A nanobody against a bacterial HPt domain

We start with a nanobody of 118 residues, modelled against the helices of an HPt domain-containing protein from an Acidobacteriota bacterium. Everything you will hear about structure and binding came from computational prediction, and none of it was measured.

Here is the target: MRGRKTLDAQALLATVDGDKEFLRRLVDLFFESCPGYLSEMRDSIARGHREGFCKAAHALKGGLGALHADASFDPALQMERIGREGNLAEAGQLQTVLEQELELLRPALTDLAERGAG

And here is the starting nanobody: QVKLEESGGGLVQAGGSLRLSCAASGRTSDIYVMGWFRQTPGKERELVAAILWIGGIPHYADSVKGRFTISRDNAKSTVYLQMNSLKPEDTAVYYCAALLAERGKTYWGPGTQVTVSS

Numbering runs sequentially along each chain, without an antibody scheme. The nanobody's framework residues F37 and L47 lay against target F22 and R25. Its V33, L52, I57 and H59 gathered around target L29, while Y32, L99 and A101 covered the helical stretch from target G62 to A66. Binder G104 and T106 added hydrogen bonds around target T15. Each mutant was built on, and compared with, the best design so far, which I'll call the baseline. Edits always refer to the binder.

The first mutant was G104S, in CDR3, where the glycine made backbone hydrogen bonds to target T15 and H68. This edit was predicted to have a neutral influence on binding. Serine kept hydrogen bonding to T15 but lost H68, so a small side chain seemed to fit without adding much.

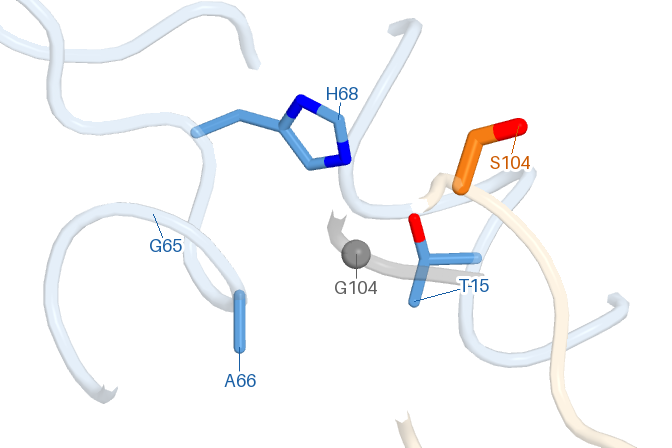
G104S near target T15, G65, A66 and H68, with the old side chain in gray, the new one in orange and target residues in blue. These views use one predicted model apiece and draw its polar contacts as dashes; the discussion ignores those that don't recur across predictions.

Next came V33E, in CDR1, where valine rested on target L26 and L29. The bottom line on V33E was much poorer predicted binding. No reliable bound arrangement emerged. Pressing a carboxylate against leucines would strip away its water without offering a partner, which was probably the cost.

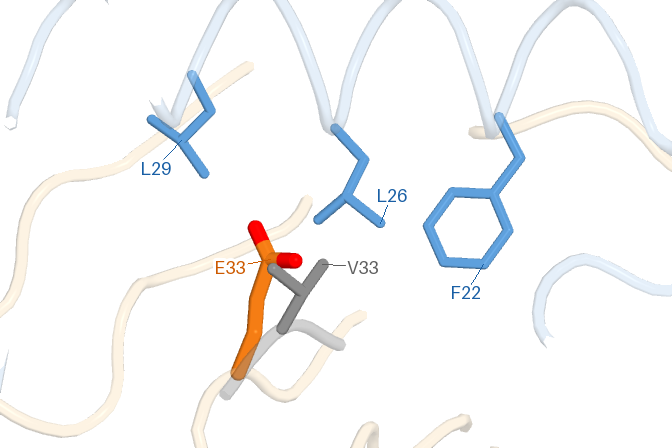
V33E with target F22, L26 and L29.

Then we had Y32L+L100I+G104L. The CDR1 tyrosine covered target G63 and A66, L100 in CDR3 only grazed A66, and G104 bonded to T15 and H68. Against the target, this mutant was predicted to perform far worse than the baseline. The model could not place it with confidence. Losing the flat ring or crowding the glycine's position might each have hurt, but the edits could not be separated.

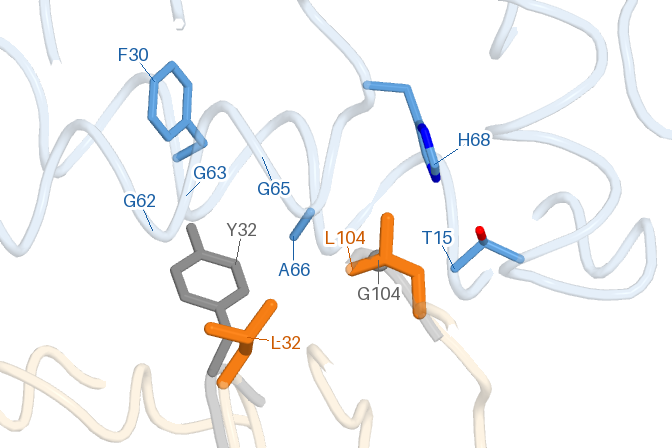
G104L and Y32L with target T15, G62, G63, A66 and H68.

A101L changed a CDR3 alanine that sat against target G62. The edit was predicted to disfavor binding. Leucine touched the same glycine and gained nothing else. A glycine lets a partner come very close to a helix, so a larger side chain may have held the loop away.

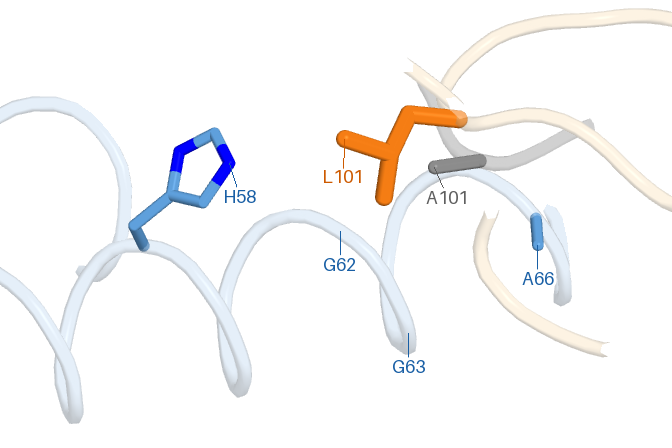
A101L with target H58, G62, G63 and A66.

In CDR2, I57L replaced an isoleucine that leaned on target L29. The bottom line here was improved predicted binding. Leucine kept L29 and also reached target E32. It branches one carbon farther from the backbone, which probably let the same nonpolar bulk lie better along the helix. I57L was carried forward into the baseline.

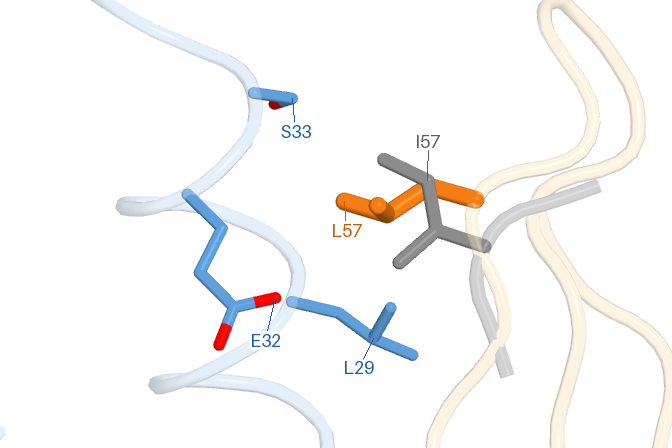
I57L with target L29, E32 and S33.

Nearby, G55N put a side chain on a CDR2 glycine that had no lasting contact with the target. This mutant was computed to perform worse than the baseline. Yet asparagine formed a hydrogen bond to target Y37, and binder V33 settled against target L26. Those contacts did not explain the loss; perhaps the loop needed glycine's flexibility.

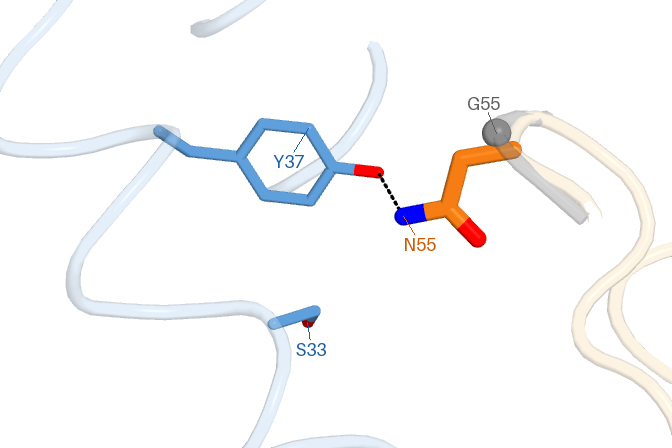
G55N with target S33 and Y37.

L57Y returned to the leucine lying against target L29 and E32. In the prediction, this edit disfavored binding. Tyrosine met the same residues, so its larger ring brought no new partner. Taken with the isoleucine result, this suggested that shape mattered here more than size.

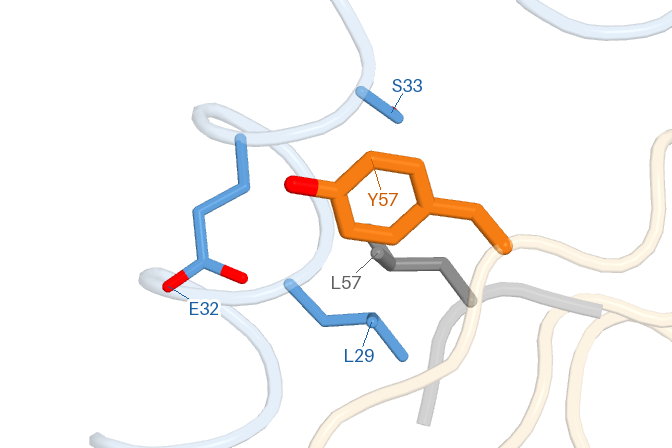
L57Y with target L29, E32 and S33.

Y32M+L99M+L100Q altered the tyrosine over target G62, G63 and A66, the CDR3 leucine bridging target L26 and A66, and its neighbor, which just brushed A66. The bottom line was far poorer predicted binding. No dependable complex was found. Flexible side chains may have filled this surface less well, though no single edit could be blamed. Both mutants that replaced Y32 also replaced L100.

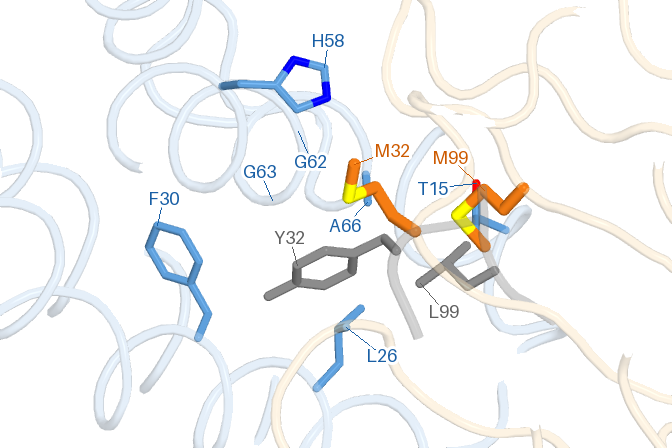
Y32M and L99M with target L26, F30, G62, G63 and A66.

E102L swapped out a CDR3 glutamate that had no consistent target contact in this baseline. The mutant was predicted to perform on par with the baseline, and was not kept. Leucine found target F73, a chemically reasonable partner, but that contact was apparently too peripheral to matter much.

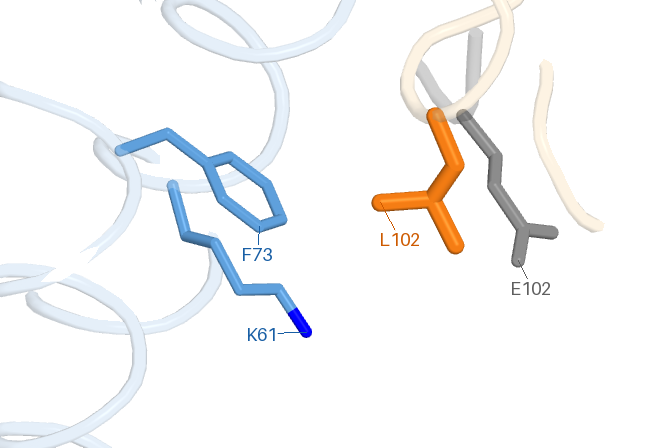
E102L with target K61 and F73.

A101N went back to the alanine facing target G62. This edit was expected, from the model, to disfavor binding. Asparagine still touched G62 but gained no hydrogen bond. With a polar and a nonpolar replacement both behind alanine, limited room became the simplest reading.

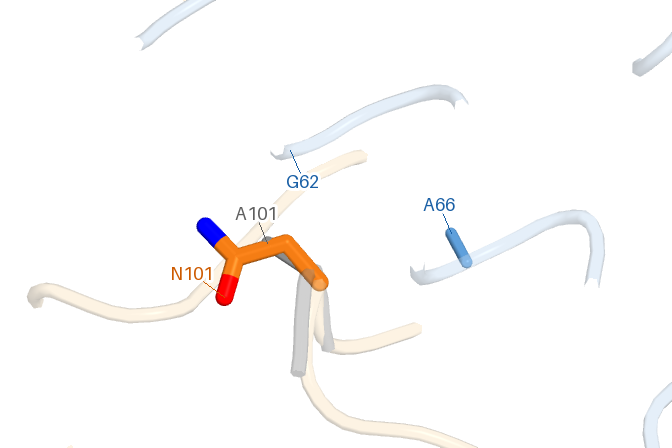
A101N with target G62 and A66.

V33F+A101L+G104S combined edits at the valine, now in only light contact with target L26 and L29, the alanine on G62, and the glycine bonded to T15. The bottom line on the combination was much poorer predicted binding. Phenylalanine reached target F22, L26 and L29, leucine stayed on G62, and serine engaged T15 and H68. But binder Y32 lost target A66, and binder L57 lost target L29 and E32. Added bulk may have pried the surfaces apart. A101L had already been unfavorable alone, so we could not pin this on the phenylalanine.

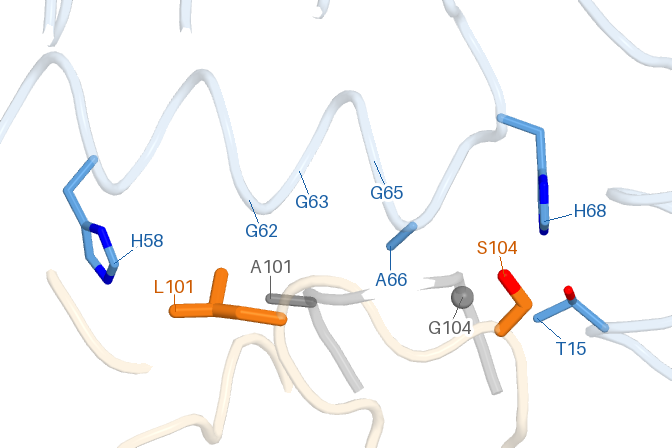
G104S and A101L with target T15, G62, G65, A66 and H68.

T106L changed the CDR3 threonine that hydrogen bonded to the backbone of target T15. Against the target, this mutant was predicted to perform better than the baseline. Leucine gave up that bond and nestled against target F22. Binder L47 now also met F22, and binder V33 closed on target L26. Enclosing an aromatic ring was probably worth more than a hydrogen bond that water could replace. T106L joined I57L in the baseline.

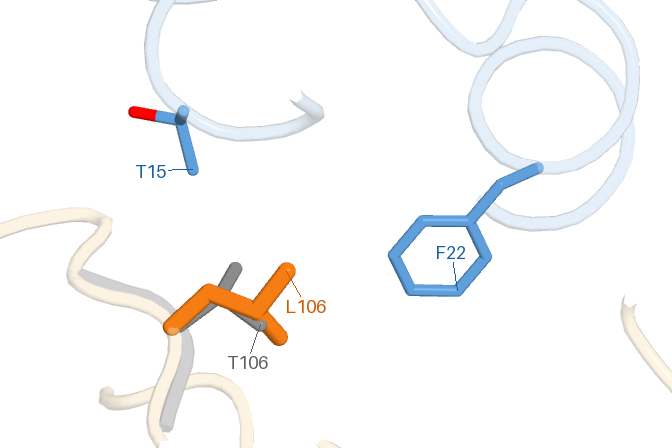
T106L with target T15 and F22.

V33E was then tried in this new setting, where the valine contacted target L26. The edit was predicted to disfavor binding strongly. Glutamate only skimmed L26 and L29, and a new hydrogen bond from binder H59 to target R25 did not compensate. In both backgrounds, a charge seemed badly matched to these leucines.

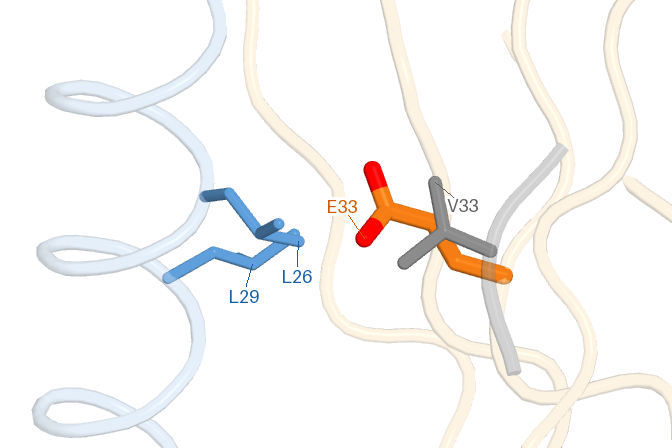
V33E with target L26 and L29.

H59E replaced the CDR2 histidine lying across target R25 and L29. The bottom line was essentially unaffected predicted binding, and the baseline stood. Glutamate kept those contacts and formed a salt bridge to R25, which also engaged binder D62 and the backbone of binder Y60. However, the glutamate sat near target D28 and E32, and binder K65 came close to R25. Attraction and repulsion plausibly cancelled.

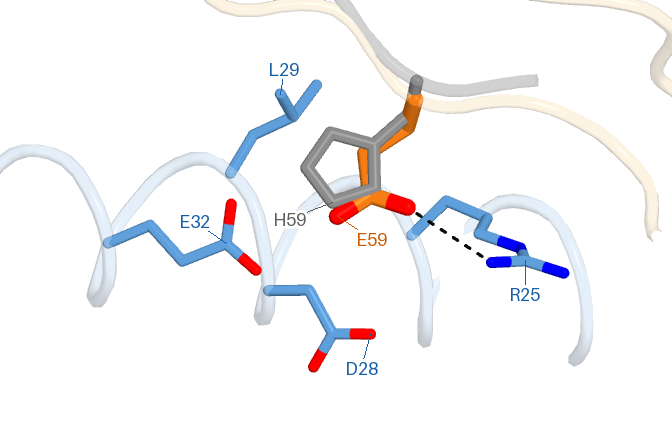
H59E with target R25, D28, L29 and E32.

H59Y+A101G+E102D changed that same histidine, the alanine on target G62, and the glutamate, which in this baseline touched target K61 and F73 and formed a salt bridge with K61. This mutant was predicted to perform better than the baseline. Tyrosine lay across R25 and L29, glycine made a backbone-to-backbone hydrogen bond with target A66, and aspartate lost the salt bridge, only brushing F73. Binder I54 gained target K55, while binder V33 left target L26. A closer approach by glycine would fit the earlier results at 101, and tyrosine offered surface without charge, but the credit belonged to the set. All three edits were carried forward.

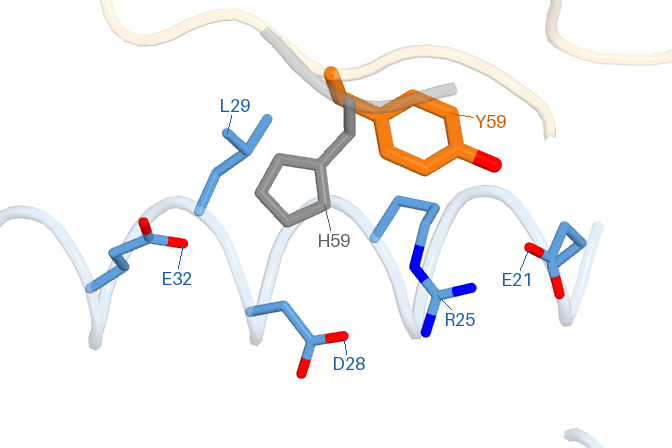
H59Y with target E21, R25, D28, L29 and E32.

L52I altered another CDR2 leucine resting on target L29. Its predicted influence on binding was neutral, so leucine stayed. Isoleucine held the same contact, suggesting that this position cared less about branching than position 57 did.

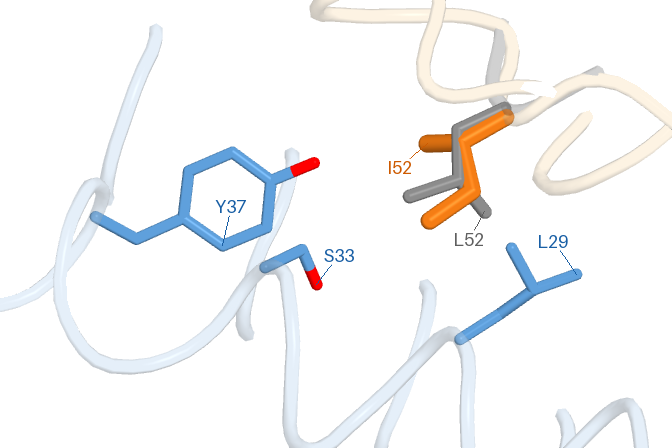
L52I with target L29, S33 and Y37.

I54F changed a CDR2 isoleucine that touched target K55 and A59 and bonded through its backbone to target Y37. The bottom line was little change in predicted binding, and the edit was not kept. Phenylalanine preserved the bond and the A59 contact, trading K55 for target H58, while binder L57 slipped off target L29 and E32. Gains and losses may have balanced.

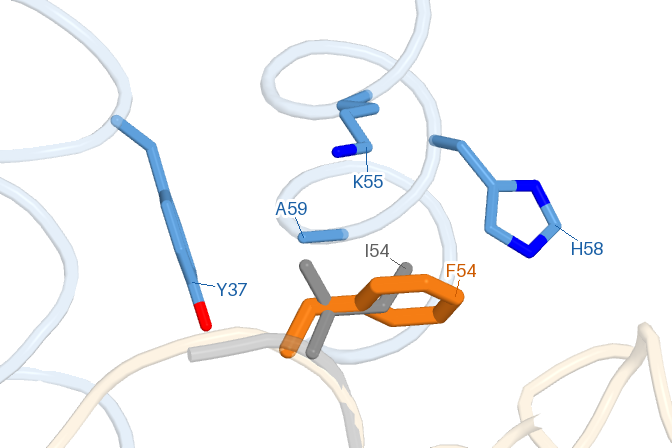
I54F with target Y37, K55, H58 and A59.

S29R, in CDR1, replaced a serine with a backbone hydrogen bond to target H58. The mutant was computed to perform on par with the baseline, which stayed as it was. Arginine kept that bond and added nothing, as one might expect when the side chain points away from the partner.

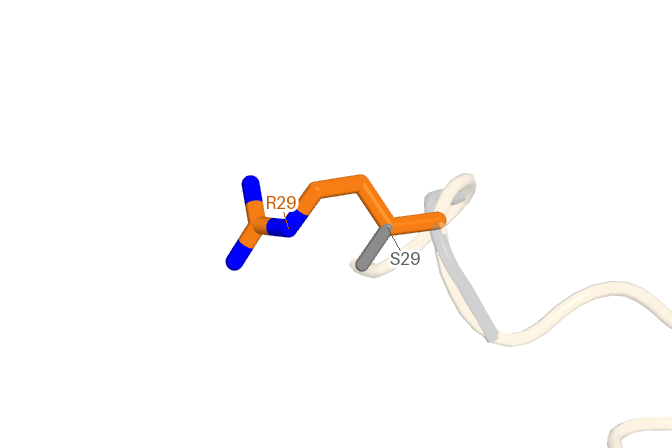
S29R, with no target residue close enough to be drawn.

The best design overall was therefore I57L+H59Y+A101G+E102D+T106L. It had a confidently modelled interface and was predicted to bind far better than the starting nanobody.

Here is its sequence: QVKLEESGGGLVQAGGSLRLSCAASGRTSDIYVMGWFRQTPGKERELVAAILWIGGLPYYADSVKGRFTISRDNAKSTVYLQMNSLKPEDTAVYYCAALLGDRGKLYWGPGTQVTVSS

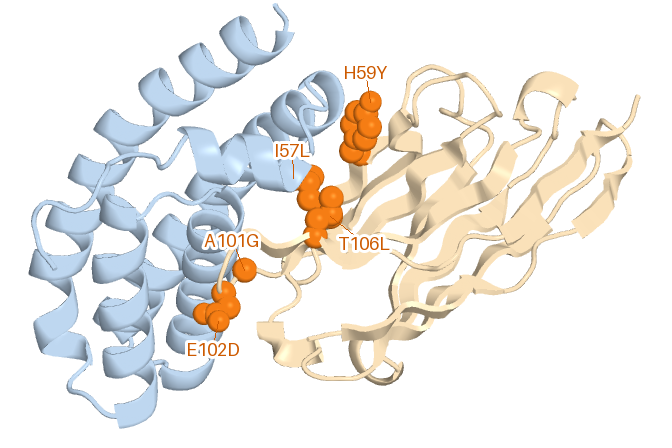
The whole final complex, with the target in pale blue, the binder in pale orange and the side chains that differ from the start as orange spheres.

So what did this target want? The predictions favored nonpolar cover along the helix carrying its F22, L26 and L29. Binder F37, L47 and L106 surrounded F22, with leucine preferred to threonine at 106. Around target L29, they favored leucine at binder position 57, accepted leucine or isoleucine at 52, and were compatible with tyrosine at 59.

Over target G62 to A66, they favored a close fit. Binder Y32 and L99 supplied the surface, though neither was tested alone, and the best design had glycines at 101 and 104 making backbone hydrogen bonds. Binder positions 29 and 54 also bonded through their backbones and tolerated the larger side chains tried.

The predictions argued against glutamate at binder position 33, side chains larger than alanine at 101, tyrosine at 57, asparagine at 55, and the combined edits that removed Y32. An extra hydrogen bond or salt bridge was no guarantee of better predicted binding; the single edits that helped both placed a leucine against a nonpolar part of the target.